A tryptophan presented its broad indole ring on a helical face of the target, a peptidylprolyl isomerase from Desulfobacterales. With a phenylalanine and an isoleucine from the neighboring helix, it formed a hydrophobic patch bordered by polar and acidic residues.

The target had this sequence: MSTNFQIQFKKSNGNLHIQIKGDFDGSSAWELINLIHDKYDGKGRVFIDTRNLGEIHPFGCNIFQCQLNPRILPADRLCFEGEKGFEIAPRNSRVIVASEKVHCRCNGNCEGCPCTGKRNKFGNVTNKKA

The starting design was a minibinder of 73 residues: PNFNSSEEYIRALEEYMEELFKEYGFSEKDREEFRKIYREVKEANGDPITEEDYQEYKKAFRGMLKFILRRRQ

Predicted structure:
């Protein structure tokens, strides 16, 4: 089956911005890794917009997390945008989820937070490390 | 066959890897790098390997080929 994965990028203000959409599997993981290794210049941050992804395969997440070279892109410079970023993000990277008025302004105990999708630690963070 | 499904899938993946090495004319260095990446991916994914895993591995091998070939340029 052909992948429906698509990837676009641009450089802006010293940062690399990547948008990915479609299904994320092992082939997708390699495309993303190759793009980062080819286009990231060693300075600034990499922002990966995950909001248009469909199905995410754990196999692809495992590849991305184990094969992205930390000497090329240290995890603390890597930021994911959207809740699906929690599935893909390597340790010590950040996942930015616009709460968008979900209003879960918890300080660590908001168990009843109405946030959807993957559970982040308190159900309502706008910027969280994976 | 008979088998142990995970062991049979692993054997099939290794045979497929060898076919790819011949098809693309991989040097010993490229083969060694490919095998290293394969071992790392296998460790991250874990055992036992199912048929679904087997299909995912085959798709990933195509991406790994591109990764290695790009680095040769």
């Amino acid at each position: 089956m052909s992948t429906n994965f698509q990837i676009q990028f641009k450089k802006s203000n010293g940062n690399l911005h990547i948008q990915i959409k479609g299904d994320f599997d092992g082939s997708s993981a390699w495309e993303l890794i190759n793009l980062i290794h080819d286009k990231y210049d060693g300075k600034g941050r990499v922002f990966i917009d995950t909001r248009n992804l469909g199905e995410i395969h754990p196999f692809g997440c495992n590849i991305f997390q184990c094969q992205l070279n930390p000497r090329i892109l240290p995890a603390d410079r890597l930021c994911f945008e959207g809740e699906k970023g929690f599935e893909i993000a390597p340790r010590n990277s950040r996942v930015i989820v616009a709460s968008e008025k979900v209003h879960c302004r918890c300080n660590g105990n908001c168990e009843g937070c109405p946030c959807t999708g993957k559970r982040n630690k308190f159900g309502n963070v706008t910027n969280k490390k994976a | 066959p008979n088998f142990n499904s995970s062991e049979e899938y692993i054997r099939a993946l290794e045979e497929y890897m060898e076919e790819l090495f011949k098809e693309y004319g991989f040097s010993e260095k490229d083969r060694e790098e490919f095998r290293k990446i394969y071992r790392e991916v296998k460790e991250a994914n874990g055992d036992p390997i199912t048929e679904e895993d087997y299909q995912e591995y085959k798709k990933a091998f195509r991406g790994m080929l591109k990764f290695i070939l790009r680095r040769r340029q």

All the structures here were computed, and every verdict came from a prediction about the interface rather than a measurement of affinity.

The binder approached with its second and third helices. Its Ile37, Met64 and Phe67 gathered around that tryptophan, target Trp30, while its Val41, Asn45, Glu56, Tyr57 and Ala60 surrounded target Phe59. Each variant was built on the best design so far, the baseline, and compared with it. Mutations were always in the binder.

The first variant combined Glu40 to Arg, Glu56 to Ser and Phe67 to Tyr, and scored far below the baseline. Glu40 had hydrogen-bonded to target Gln67 and Glu56 to target His57, while Phe67 had rested against target Trp30, Asn34 and His37. The variant could not be placed reliably on the target, so its new contacts were unknown and no single mutation could be blamed.

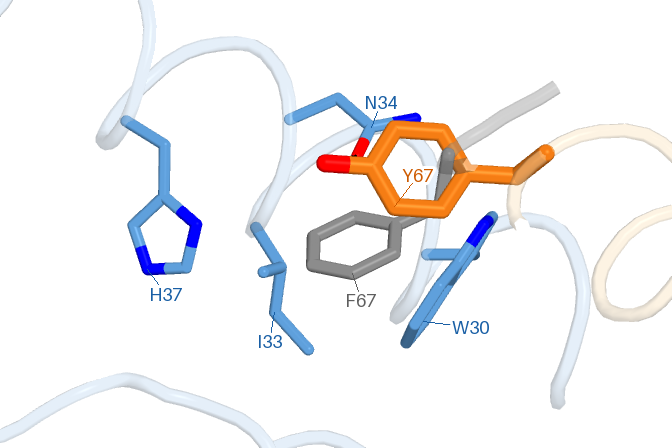
Binder Phe67 to Tyr is shown with the old side chain in gray, the new one in orange, and target Trp30, Ile33, Asn34 and His37 in blue. Dashes in these pictures mark polar contacts in a single prediction; the text goes by what most predictions agree on, which may be fewer bonds.

Glu40 to Gln, alone, was predicted to weaken binding. This second-helix mutation kept the side chain's length but removed its charge. The new arrangement was uncertain, though a carboxylate may have accepted the hydrogen bond from target Gln67 better than an amide could.

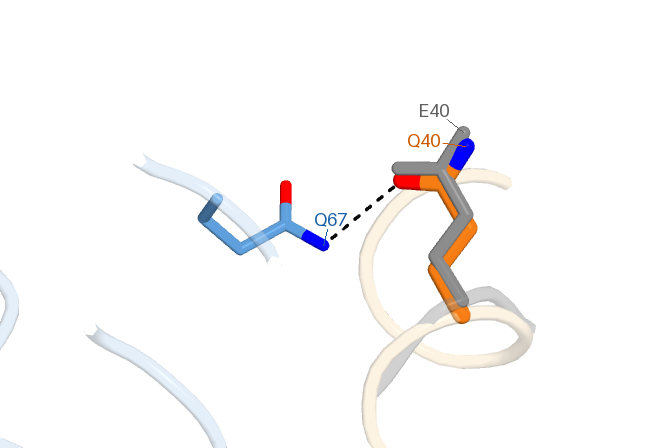
Binder Glu40 to Gln is shown beside target Gln67.

Ala44 to Thr, Ala60 to Ile and Phe67 to Leu were together strongly disfavored by the calculation. The alanines had touched target Cys66 and Phe59, respectively. Branched replacements may have crowded those spots while position 67 lost its ring, but no dependable structure emerged to show it.

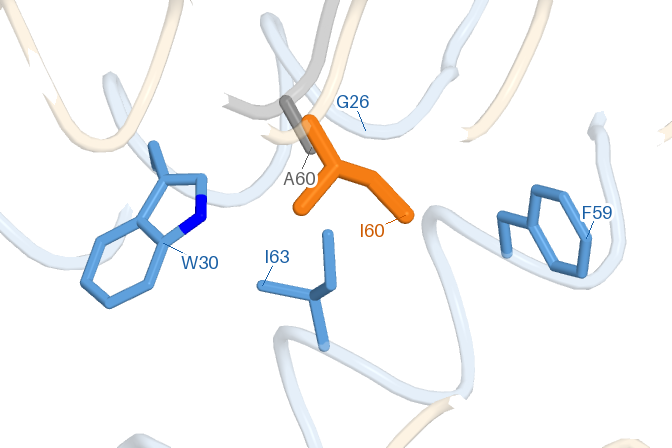
Binder Ala60 to Ile appears among target Gly26, Trp30, Phe59 and Ile63.

A variant with Asn45 to Met, Glu56 to Asp and Arg70 to Lys was expected to hurt badly. Asn45 and Glu56 had flanked target Phe59, and Arg70 had formed a salt bridge with target Asp38. The charges were preserved, so altered reach or shape may have mattered, although the new contacts were unresolved.

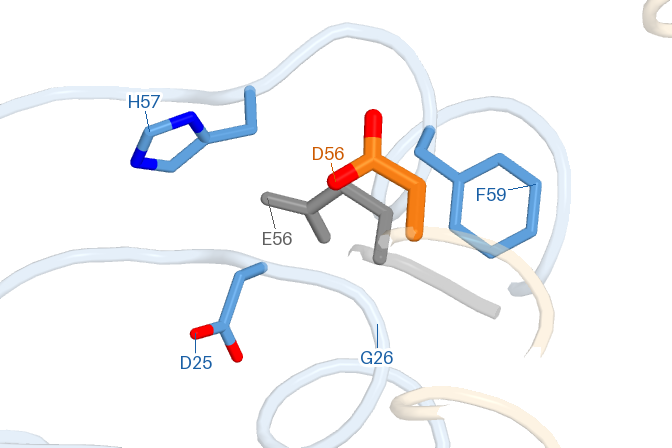
Binder Glu56 to Asp appears with target Asp25, His57 and Phe59.

Ile37 to Val, Met64 to Ser and Phe67 to Leu scored far below the baseline. All three original residues had leaned on target Trp30, and all three became smaller. The complex was modelled without confidence, but poorer coverage of the indole was a plausible cause.

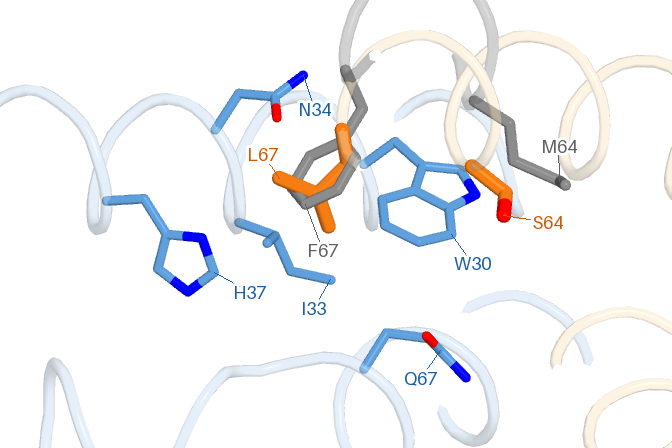
Binder Phe67 to Leu and Met64 to Ser are drawn near target Trp30, Ile33, Asn34 and His37.

Ala44 to Ser, Lys59 to Glu and Arg70 to Glu were predicted to weaken binding greatly. From the third helix, Lys59 and Arg70 had formed salt bridges with target Asp25 and Asp38. Reversing both charges probably turned attraction into repulsion, though the variant's position remained unclear.

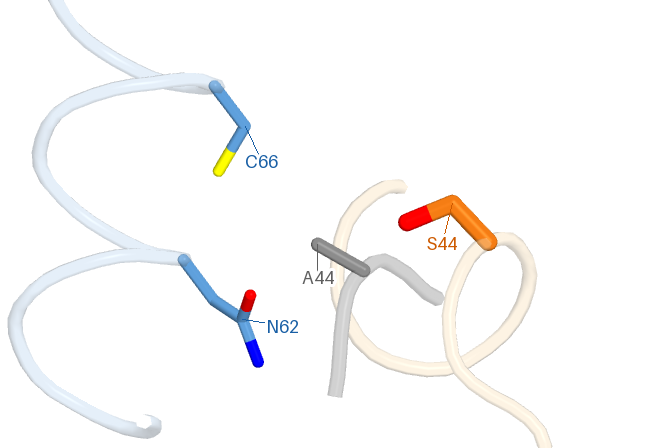
Binder Ala44 to Ser is overlaid on the baseline pose near target Asn62 and Cys66.

The calculation heavily disfavored Glu40 to Met, Ala44 to Val and Ala60 to Leu.

Those mutations removed the carboxylate facing target Gln67 and added bulk beside target Cys66 and Phe59. Extra hydrophobic surface helps only where it fits, and no convincing fit was found.

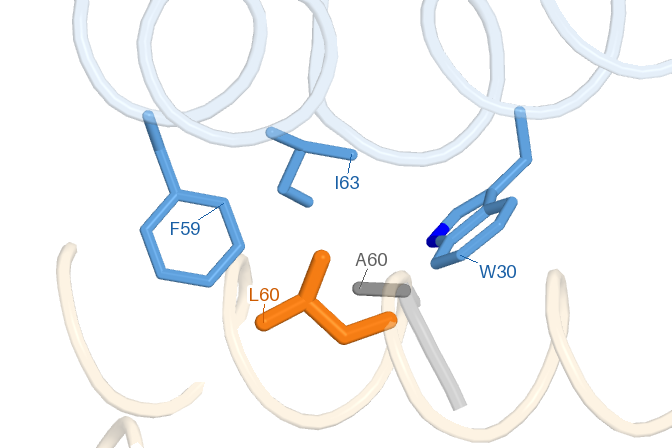
Binder Ala60 to Leu is overlaid on the baseline pose with target Trp30, Phe59 and Ile63.

Glu40 to Asp, by itself, scored far below the baseline. Aspartate kept the charge but was one methylene shorter, and may have fallen short of target Gln67. Although the geometry was in doubt, this and the glutamine result suggested that both length and charge mattered.

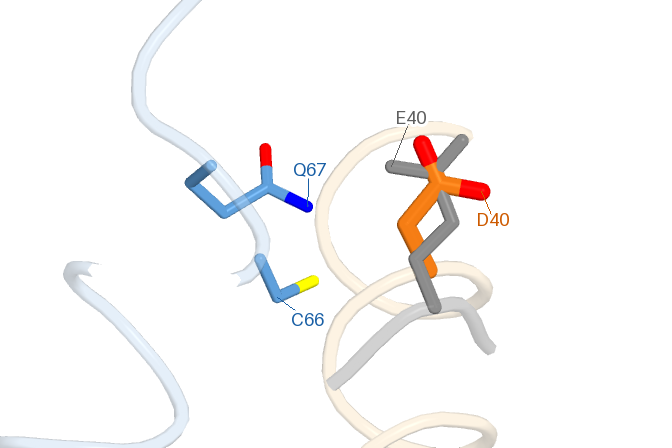
Binder Glu40 to Asp is shown beside target Cys66 and Gln67.

Ala60 to Leu, now on its own, was expected to hurt severely. The alanine's methyl group had pointed from the third helix against target Phe59. With leucine the binder found no well-defined position, perhaps because this close approach left no room for a large side chain.

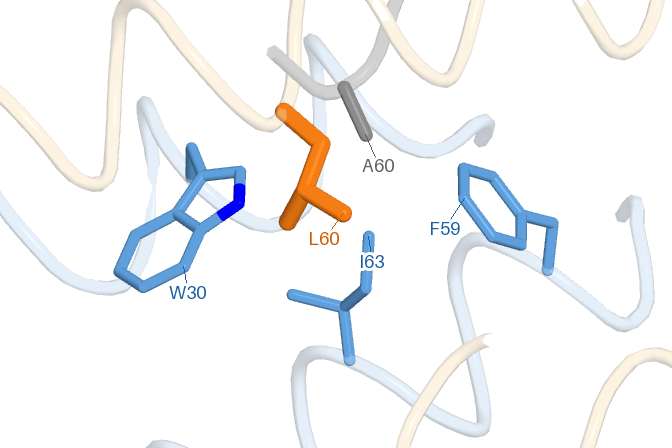
Binder Ala60 to Leu appears among target Trp30, Phe59 and Ile63.

Ala44 to Phe, Glu56 to Arg and Gly63 to Leu were jointly predicted to weaken binding sharply. Arginine could have relieved the repulsion between Glu56 and target Asp25. However, bulky groups also replaced an alanine against target Cys66 and a glycine that only grazed target Trp30 and Asn34. The model was too uncertain to separate these effects.

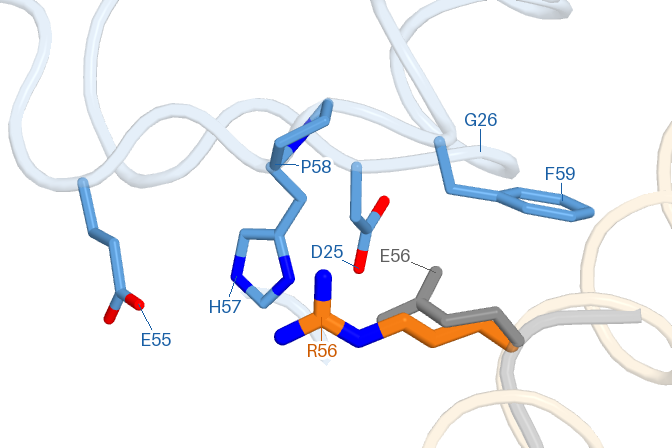
Binder Glu56 to Arg is superimposed on the baseline pose near target Asp25, His57 and Phe59.

With Glu56 to Arg, Lys59 to Leu and Phe67 to Tyr, the design scored far below the baseline. Leucine could not keep the salt bridge to target Asp25, and tyrosine added a hydroxyl to the ring that had met target Trp30. Any of the mutations might have contributed, as no trustworthy contacts could be read.

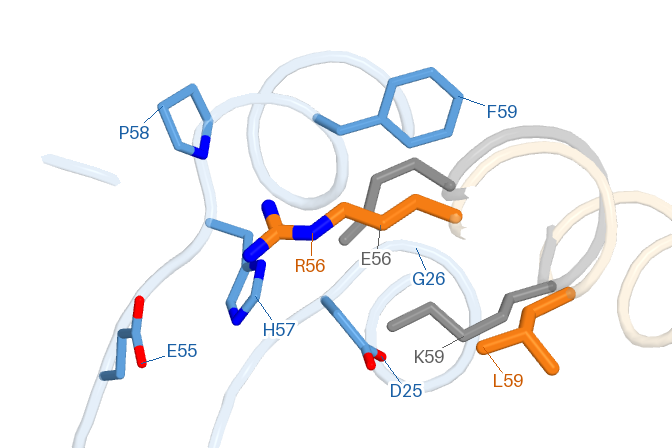
Binder Glu56 to Arg and Lys59 to Leu are overlaid on the baseline pose near target Asp25, His57 and Phe59.

The single mutation Glu40 to Met was strongly disfavored. Methionine had the length to reach target Gln67 but was a poor hydrogen-bond partner. That offered a likely explanation, although the complex could not be modelled reliably.

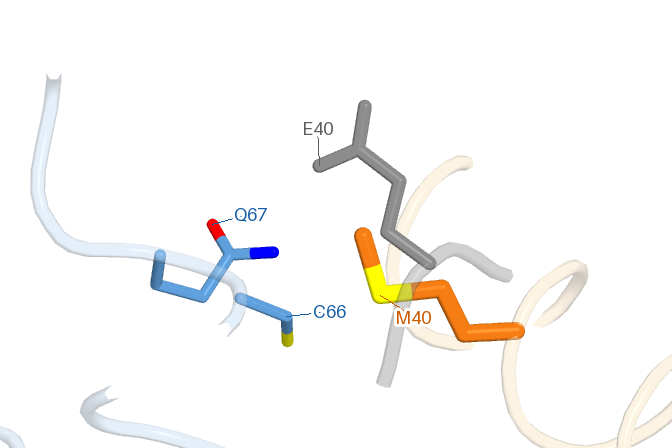
Binder Glu40 to Met is set on the baseline pose beside target Cys66 and Gln67.

Glu40 to Val, Lys59 to His and Gly63 to Ile were expected to hurt a great deal. They replaced the charged partners of target Gln67 and Asp25 and put a branched side chain where there had been none. Lost polar contacts and crowding were both possible, with no settled structure to distinguish them.

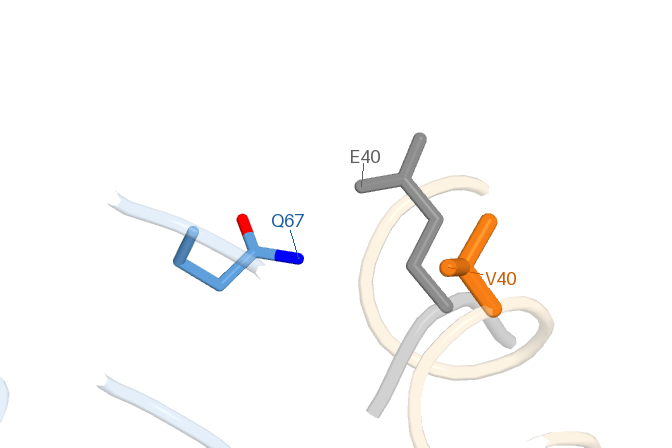
Binder Glu40 to Val is set on the baseline pose beside target Gln67.

Glu56 to Pro was predicted to weaken binding substantially. Glutamate had hydrogen-bonded to target His57 and touched target Phe59. Proline's contacts were undetermined, but its rigid ring and missing backbone amide hydrogen may have disturbed the third helix.

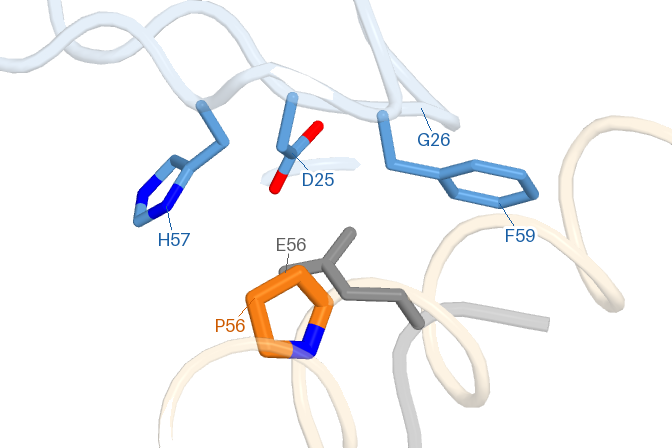
Binder Glu56 to Pro appears with target Asp25, Gly26, His57 and Phe59.

Asn45 to Arg, Ala60 to Leu and Arg70 to Lys scored far below the baseline. They altered partners of target Phe59 and Asp38 and left the binding arrangement unclear. Since the leucine had been very damaging alone, the result said little about its companions.

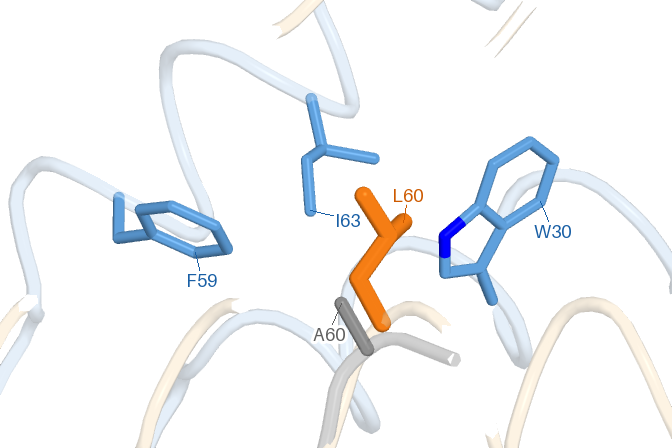
Binder Ala60 to Leu is superimposed on the baseline pose among target Trp30, Phe59 and Ile63.

Val41 to Ile, Glu56 to Met and Ala60 to Ser scored above the baseline. On the second helix, Ile41 kept valine's contacts with target Phe59 and Ile63, gave up Gln67 and reached Trp30. Met56 lost the hydrogen bond to target His57 but stayed against Phe59, without placing a negative charge near Asp25. Ser60, still small, lay against target Gly26 instead of Phe59.

Elsewhere, binder Asn45 gained packing and a hydrogen bond with target Asn62, and binder Lys59 met target Ser27. Fuller hydrophobic packing and less repulsion may both have helped, though no mutation was isolated. All three were carried into the new baseline.

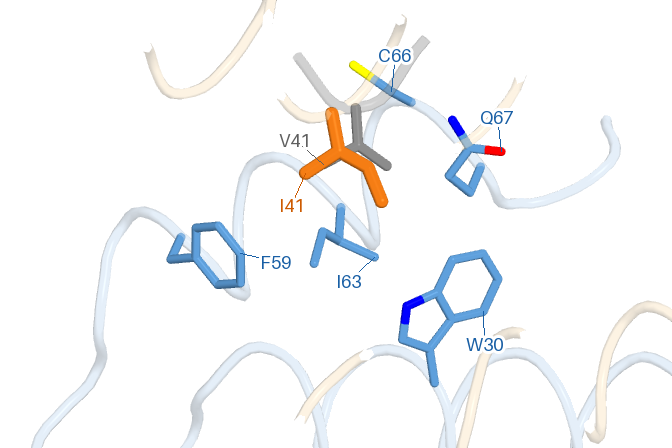
Binder Val41 to Ile is shown among target Trp30, Phe59, Ile63 and Gln67.

Lys66 to Arg, Phe67 to Trp and Arg70 to Trp were disfavored by the calculation. Position 66 only brushed target Asn34 with either side chain. Trp67 kept contact with target Trp30 and His37 but lost Ile33, which Phe67 had reached in this baseline. Trp70 lay against target His37 and Asp38, giving up arginine's contact with Asn34 and its salt bridge to Asp38. The larger rings apparently did not repay those losses, and the baseline stayed.

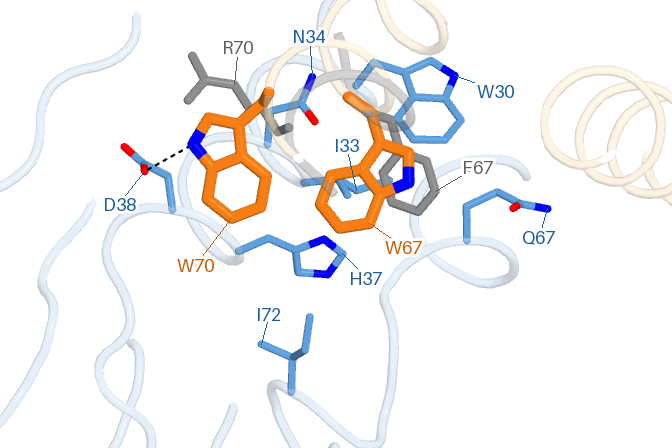
Binder Phe67 to Trp and Arg70 to Trp appear with target Trp30, Ile33, Asn34, His37 and Asp38.

Asp53 to Tyr was predicted to strengthen binding. The aspartate, on the third helix, had made no lasting contact with the target, whereas tyrosine reached target Phe59. Binder Asn45 also gained a hydrogen bond to the backbone of that phenylalanine. The added ring probably enclosed Phe59 more fully, and this mutation joined the baseline.

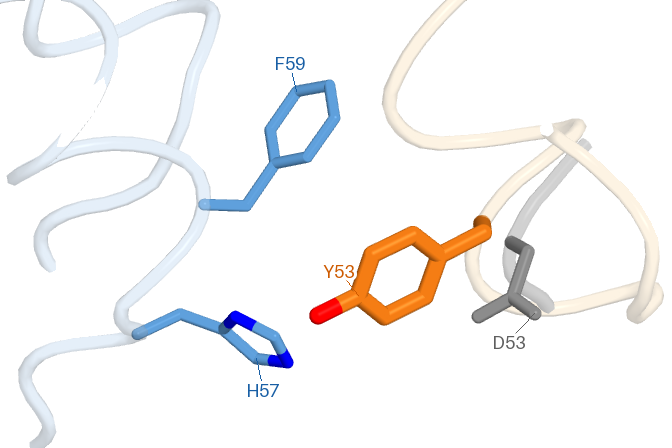
Binder Asp53 to Tyr is shown beside target His57 and Phe59.

Arg31 to Lys, Tyr54 to Phe and Lys59 to Arg scored below that baseline. Positions 31 and 54 had no steady contact with the target before or after. Arg59 kept the salt bridge to target Asp25 but lost the contact with Ser27, and binder Asn45 lost its hydrogen bond to the backbone of target Phe59. Those losses may have explained the decline, but could not be assigned to one mutation.

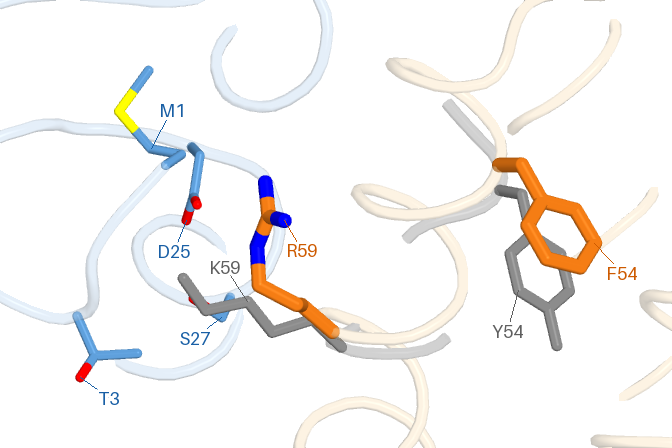
Binder Lys59 to Arg and Tyr54 to Phe are drawn with target Met1, Thr3, Asp25 and Ser27.

The best design therefore carried Val41 to Ile, Asp53 to Tyr, Glu56 to Met and Ala60 to Ser. It scored far above the start, and its interface was predicted with confidence.

Its sequence was: PNFNSSEEYIRALEEYMEELFKEYGFSEKDREEFRKIYREIKEANGDPITEEYYQMYKKSFRGMLKFILRRRQ

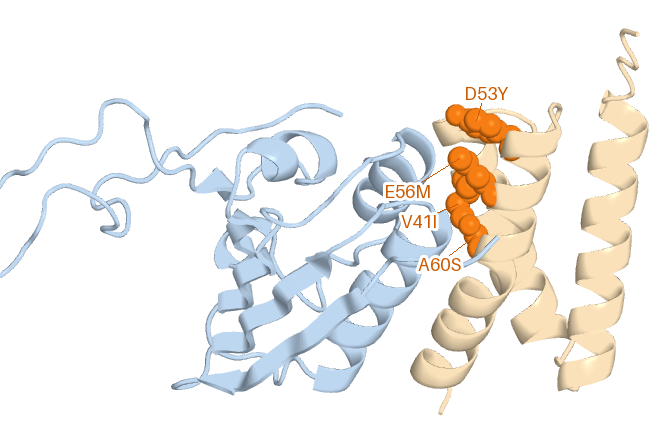
The whole final complex shows the target in pale blue and the binder in pale orange, with side chains that differ from the start as orange spheres.

The predictions favored a binder that covered both of the target's central aromatic residues. Binder Ile37, Met64 and Phe67 supplied substantial hydrophobic side chains around target Trp30, with binder Ile41 spanning from that ring to target Ile63. Around target Phe59, the favored binder residues were the aromatic Tyr53 and Tyr57 and the flexible, uncharged Met56. Where the chains came close, the binder kept small residues: Ala44, Ser60 and Gly63.

At the rim, the predictions favored well-matched polar partners: binder Glu40 for target Gln67, binder Asn45 for target Asn62 and the Phe59 backbone, and binder Lys59 and Arg70 for target Asp25 and Asp38. Single mutations argued against Gln, Asp or Met at binder position 40, proline at 56 and leucine at 60. Combined mutations suggested, less directly, avoiding bulk at 44 and 63, smaller side chains around target Trp30, and the loss of the positive charges facing the target's aspartates.